The target is a YCII-related domain-containing protein from Planococcaceae, possibly a single domain of it: MIFVCMGYFDKDKMHQLPSEEFETLMAACQPHMEALKMTGNVLVDAGLDSEVTSLKRREGKVYVTDGLEAASSELIGSVFLIEADTLQQAIELAALHPTTQLDEAEKFGWRTEIRPVHTFTSSL

The starting design is a 68-residue minibinder: SMTTAQKIERLEELILSLEENIRVSQARIAESGGKSELAISVLADSRESLARAIAAFEEAVAQYEREQ

Co-folded model of the target and the binder:
Amino acid sequence: MIFVCMGYFDKDKMHQLPSEEFETLMAACQPHMEALKMTGNVLVDAGLDSEVTSLKRREGKVYVTDGLEAASSELIGSVFLIEADTLQQAIELAALHPTTQLDEAEKFGWRTEIRPVHTFTSSL
Amino acid sequence: SMTTAQKIERLEELILSLEENIRVSQARIAESGGKSELAISVLADSRESLARAIAAFEEAVAQYEREQ
């Protein structure tokens, strides 16, 4: 089975971080990400930039908007796909991700959502 | 999938990276006069991660020796 895992953060709280401390926090993430990858269960790992573009169809046309469609202090910062036999195994694997491994995660509103994947296709 | 030898190599790289994170965190604590709560928290986390990585490395080496 495949599960998509989405890591969110609070952009207002993260924005307050000086660049030196941000670099320290990002460096702290790397060992946890490596430990997760070494399990052999990670199919895809993507770190996301903060820029958002929204597309919506209305009255037969596609409209493009800068930023989130709805106002929110949260942004998605990471997406990773896990191969696991059960949701419980997917939870145990996803918990190894930096999002849920650092004490500082609470200060910055870090959280993970896990969803089972219904359809999976890869051209790469 | 990853061979035991490849796992050992990746664990060596991870250990070196964690040692560097510890050095950087210690420097940031010193630069802040002990006031950077983030660097203090990261230092503690990196030390815990290093201990786990060393244990995993030792286990991988033992496994590799059994495979010989």

The binder's two helices lie against a mostly helical site spanning target Leu17 to Met38 and Gln101 to Phe108. Nonpolar target residues such as Leu25, Pro31 and Met38 sit among the acidic Glu20, Glu21, Glu34 and Glu104. All structures and effects on binding here are a prediction model's estimates, not measurements. Each design changes binder residues in the best design so far, and changes carry forward only where stated.

## Design 1: L14I

Binder Leu14, in the first helix, rests against target Pro31 and Glu34. With L14I, the modelled interaction gets weaker. Isoleucine touches target Glu34 and Ala35 but leaves Pro31, so lost packing on the proline ring may be the cost.

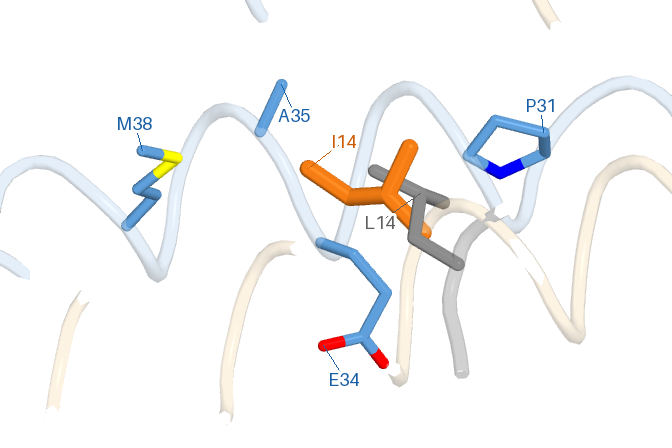
L14I beside target Pro31, Glu34, Ala35 and Met38, with the old side chain gray, the new one orange and target residues blue. Only one of the repeated predictions is pictured each time, with dashes for its possible hydrogen bonds; the text counts only contacts that most of the models share.

## Design 2: S41I

S41I replaces a second-helix serine that touches and hydrogen-bonds to target Glu104. The modelled interaction weakens. Isoleucine still touches the glutamate but cannot form that bond, and its branched, nonpolar side chain probably suits this acidic spot poorly.

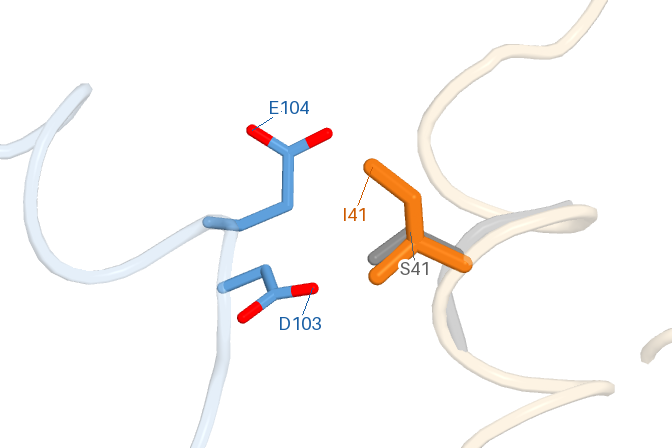
S41I with target Asp103 and Glu104.

## Design 3: E31D, R52E

E31D shortens an acid lying near target Glu20, and R52E reverses the charge of a residue that grazes target His32. The modelled interaction becomes much weaker. Neither new residue holds a steady contact, and the binder shifts, losing its salt bridges to target Glu20 and Lys107. Extra negative charge may be unwelcome at an acidic site, though neither change is tested alone.

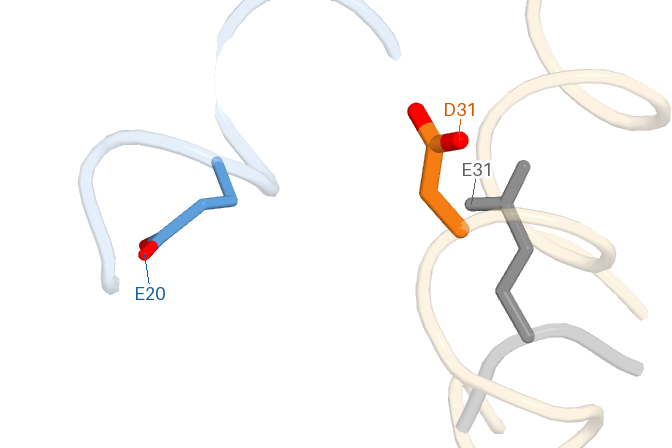
E31D with target Glu20.

## Design 4: R10P

Binder Arg10 forms a salt bridge with target Glu34 and leans on Met38. R10P makes the modelled interaction far weaker. Proline keeps only the contact with target Met38, and the binder moves. Lacking a backbone amide hydrogen, proline probably disturbs the first helix as well as removing the charge pair.

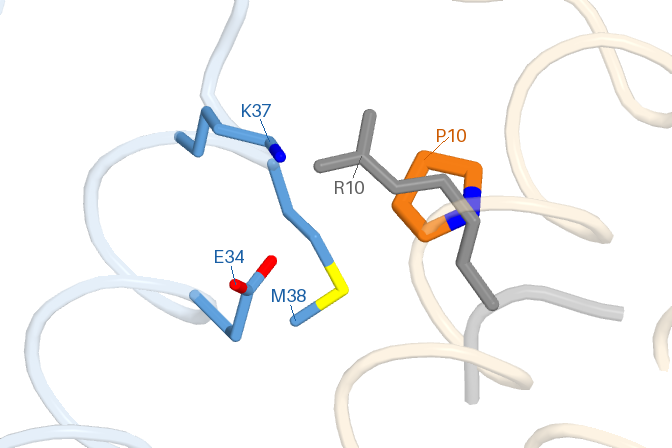
R10P with target Glu34, Lys37 and Met38.

## Design 5: S36A

S36A changes a serine between the binder's helices that hydrogen-bonds to target Glu21. The result is a weaker modelled interaction. Alanine makes no lasting contact, which suggests that a hydrogen bond helps anchor this loop.

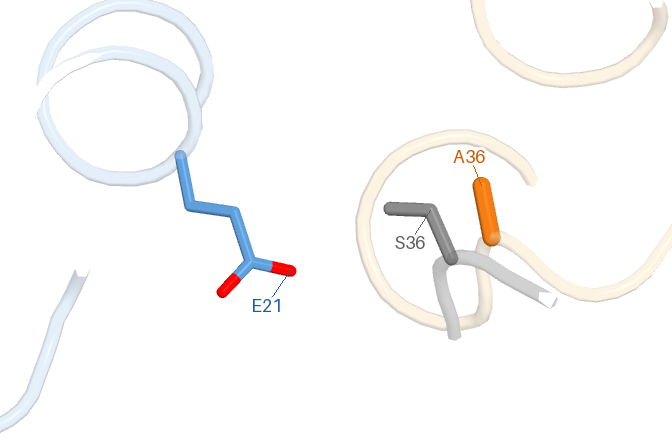
S36A with target Glu21.

## Design 6: L11W, L18I, R28Q

L11W, L18I and R28Q all lie in the first helix, where Leu11 touches target Met38, Leu18 touches target Pro31, and Arg28 forms a salt bridge with target Glu20. The modelled interaction gets stronger, and all three changes carry forward.

Binder Trp11 spans target Ala35 and Met38, while Ile18 stays on target Pro31. Binder Gln28 hydrogen-bonds to target Thr24 and the backbone of Glu20. Broader nonpolar packing and new hydrogen bonds may together outweigh the lost salt bridge, but their shares are unknown.

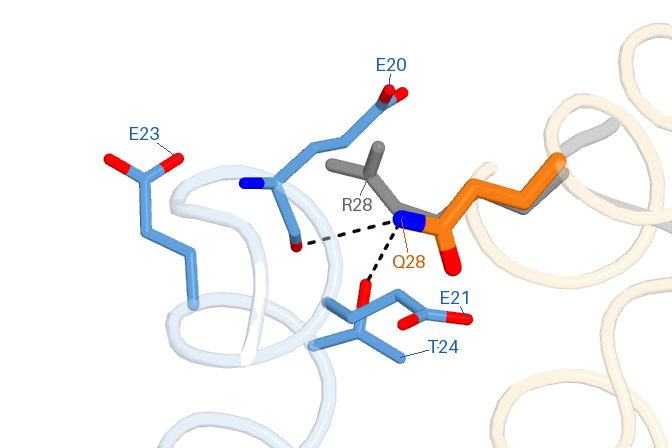
R28Q with target Glu20, Glu21, Glu23 and Thr24.

## Design 7: K7N, S25G, E31T

Binder Lys7 lies against target Met38, Ser25 brushes target Thr24, and Glu31 sits near target Glu20. Together, K7N, S25G and E31T weaken the modelled interaction. The asparagine hardly reaches target Met38, and the other new residues make no steady contact. Reduced cover of the methionine could be responsible, as could glycine loosening the helix.

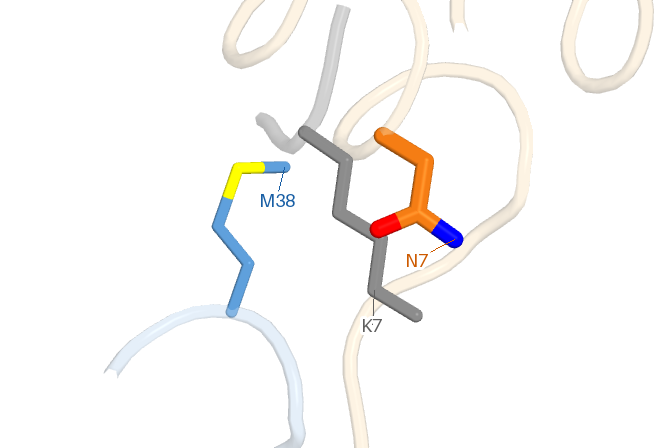
K7N with target Met38.

## Design 8: S17M, E37T

S17M replaces a first-helix serine with no stable contact, and E37T a second-helix glutamate that only skims target Glu104. The modelled interaction strengthens, making this the best design so far. Binder Met17 lies against target Gln30 and Pro31, while Thr37 lightly touches target Glu104 and Lys107. The gain may come from added packing, from removing an acid near target Glu104, or both.

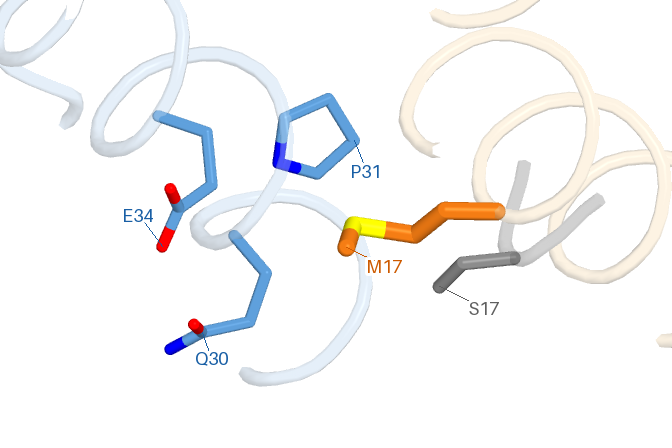
S17M with target Gln30, Pro31 and Glu34.

## Design 9: D45F, S49Q

In the second helix, binder Asp45 hydrogen-bonds to target His32 and touches Leu102, while binder Ser49 just reaches the same histidine. D45F and S49Q give a much weaker modelled interaction.

The phenylalanine contacts target Ala28, His32, Gln101 and Leu102, and the glutamine hydrogen-bonds to target His32 and the Ala28 backbone. However, binder Leu38 comes away from target Thr24 and Glu104. The bulkier pair may spoil the neighbouring fit, or the aspartate's bond may be hard to replace.

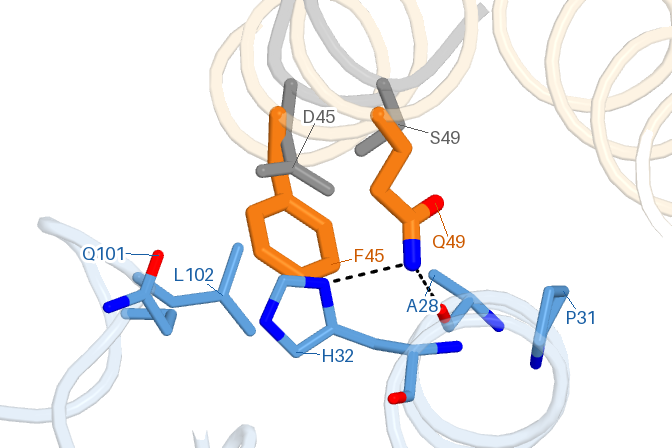
D45F and S49Q with target Ala28, Pro31, His32, Gln101 and Leu102.

## Design 10: M17Q, S36D, S41T

Binder Met17 touches target Gln30 and Pro31, Ser36 bonds to target Glu21, and Ser41 rests on target Glu104. With M17Q, S36D and S41T, the modelled interaction weakens sharply. The glutamine has no steady partner, and the aspartate puts negative charge beside target Glu21. Both are plausible costs. The threonine touches target Asp103 and hydrogen-bonds to Glu104, but its own effect cannot be separated.

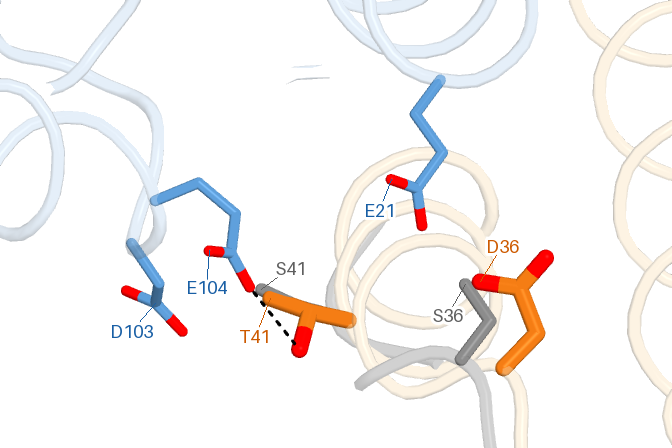
S41T and S36D with target Glu21, Asp103 and Glu104.

## Design 11: S36Y, L38M

S36Y replaces the loop serine bonded to target Glu21. L38M replaces a leucine nestled among target Leu17, Glu21, Thr24, Leu25, Glu104 and Phe108. The modelled interaction stays about the same, and neither change is kept.

Tyrosine hydrogen-bonds to target Thr24 and the backbone of Glu20 and Glu21. Meanwhile, methionine misses target Leu17, and binder Gln28 loses its packing against target Glu20 and Thr24, so gains and losses may cancel.

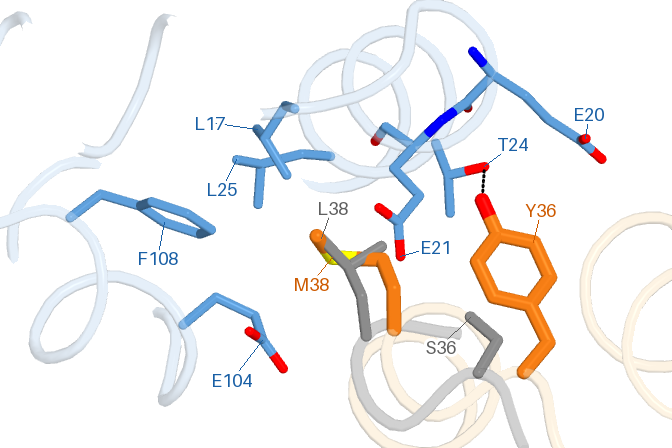
L38M and S36Y with target Leu17, Glu20, Glu21, Thr24, Leu25, Glu104 and Phe108.

## Design 12: M17R, E31R

M17R and E31R put arginines in place of the methionine on target Gln30 and Pro31 and the glutamate near target Glu20. The modelled interaction is essentially unchanged, and the pair is dropped. Binder Arg31 forms a salt bridge with target Glu20, while Arg17 keeps only target Gln30. Losing the proline contact may offset the better charge match.

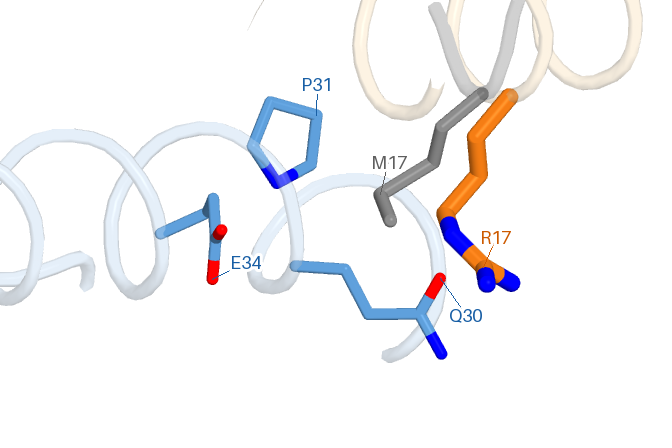
M17R with target Gln30, Pro31 and Glu34.

## Design 13: L14I

In the best design so far, binder Leu14 contacts target Glu34 and Ala35. On this background, L14I makes the modelled interaction stronger, and it carries forward.

Isoleucine touches target Pro31 and Glu34. Binder Met17 moves onto target Glu34, and binder Thr37 gains a hydrogen bond to target Lys107. Here and in design 1, the favored residue is the one that reaches target Pro31, suggesting that the same change can help or hurt depending on how its surroundings position it.

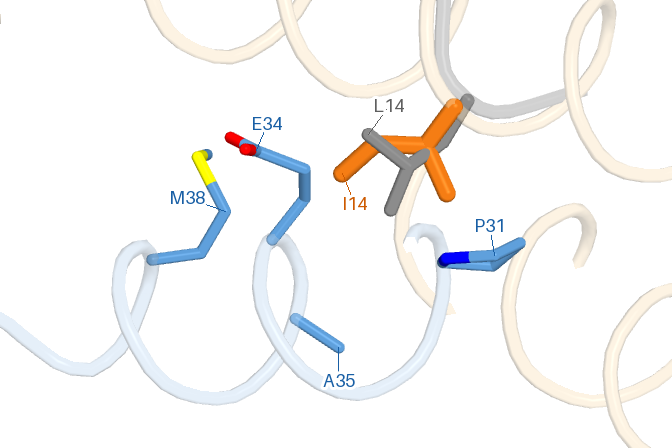
L14I with target Pro31, Glu34, Ala35 and Met38.

## Design 14: M2F, L38I, D45T

Binder Met2 touches target Met38, Leu38 fills the patch around target Leu25 and Phe108, and Asp45 bonds to target His32. M2F, L38I and D45T leave the modelled interaction far weaker. Phenylalanine keeps the methionine contact, but isoleucine loses target Thr24, Leu25 and Glu104, and threonine loses the histidine bond. The two second-helix changes seem the likelier causes.

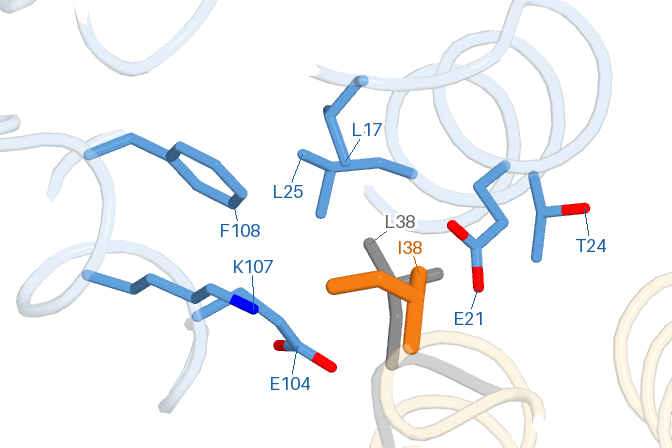
L38I with target Leu17, Glu21, Thr24, Leu25, Glu104, Lys107 and Phe108.

## Design 15: K7V

K7V replaces the lysine lying against target Met38. The modelled interaction holds about level, so lysine stays. Valine makes the same contact, which suggests that nonpolar carbon matters more here than charge.

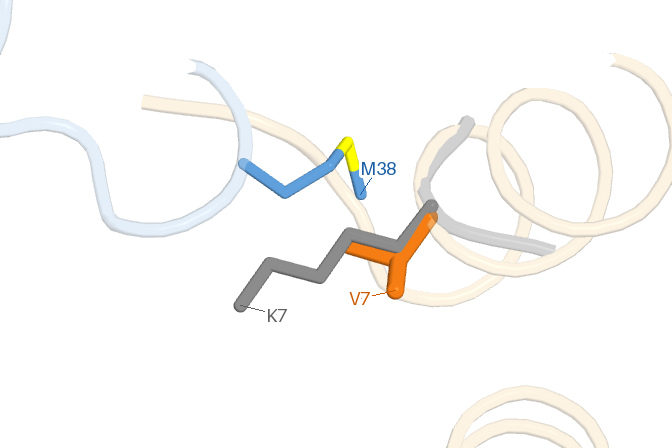
K7V with target Met38.

## Design 16: W11L, Q28R, S41T

Binder Trp11 covers target Ala35 and Met38, Gln28 bonds to target Glu20 and Thr24, and Ser41 touches target Glu104. After W11L, Q28R and S41T, the modelled interaction is much weaker. Leucine loses target Ala35, arginine trades the hydrogen bonds for a salt bridge to target Glu20, and threonine again bonds to target Glu104. Undoing part of design 6 probably hurts, though S41T, shared with design 10, may contribute.

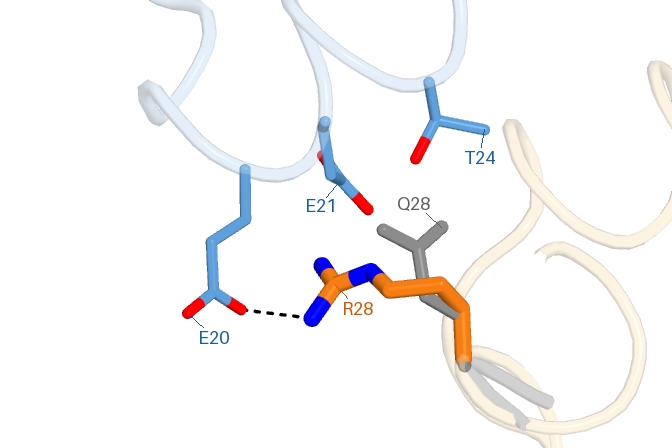
Q28R with target Glu20, Glu21 and Thr24.

## The best design

Design 13 is best overall, with a modelled interaction much stronger than the starting design's. It carries L11W, L14I, S17M, L18I, R28Q and E37T: SMTTAQKIERWEEIILMIEENIRVSQAQIAESGGKSTLAISVLADSRESLARAIAAFEEAVAQYEREQ

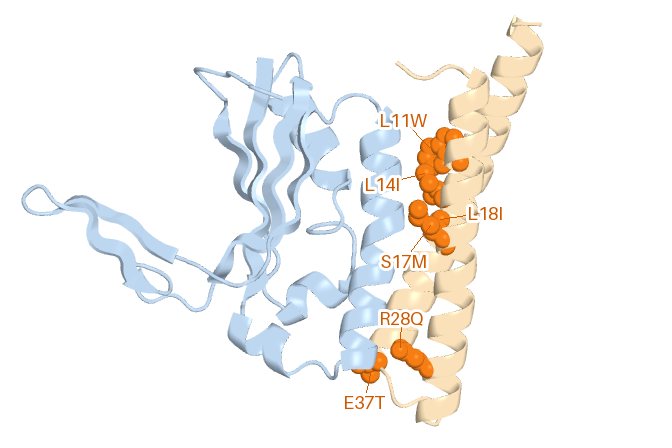
The final complex, with the target pale blue, the binder pale orange and side chains that differ from the start as orange spheres.

## What this target wants

Along the binder's first helix, the predictions favor nonpolar cover from target Pro31 to Met38: Trp11, Met17, Ile18 and a residue at position 14 that reaches the proline. Lysine or valine serves at position 7, and binder Gln28 supplies hydrogen bonds to target Glu20 and Thr24.

In the loop and second helix, they favor a neutral hydrogen-bond donor at binder position 36, leucine or perhaps methionine at 38 against target Leu25 and Phe108, a small serine at 41, and aspartate at 45 facing target His32.

They disfavor proline at binder position 10, added negative charge near this acidic site, beta-branched residues at 38 and 41, and added bulk at 45 and 49. Many of these preferences come from grouped changes, so they are less certain for any single residue.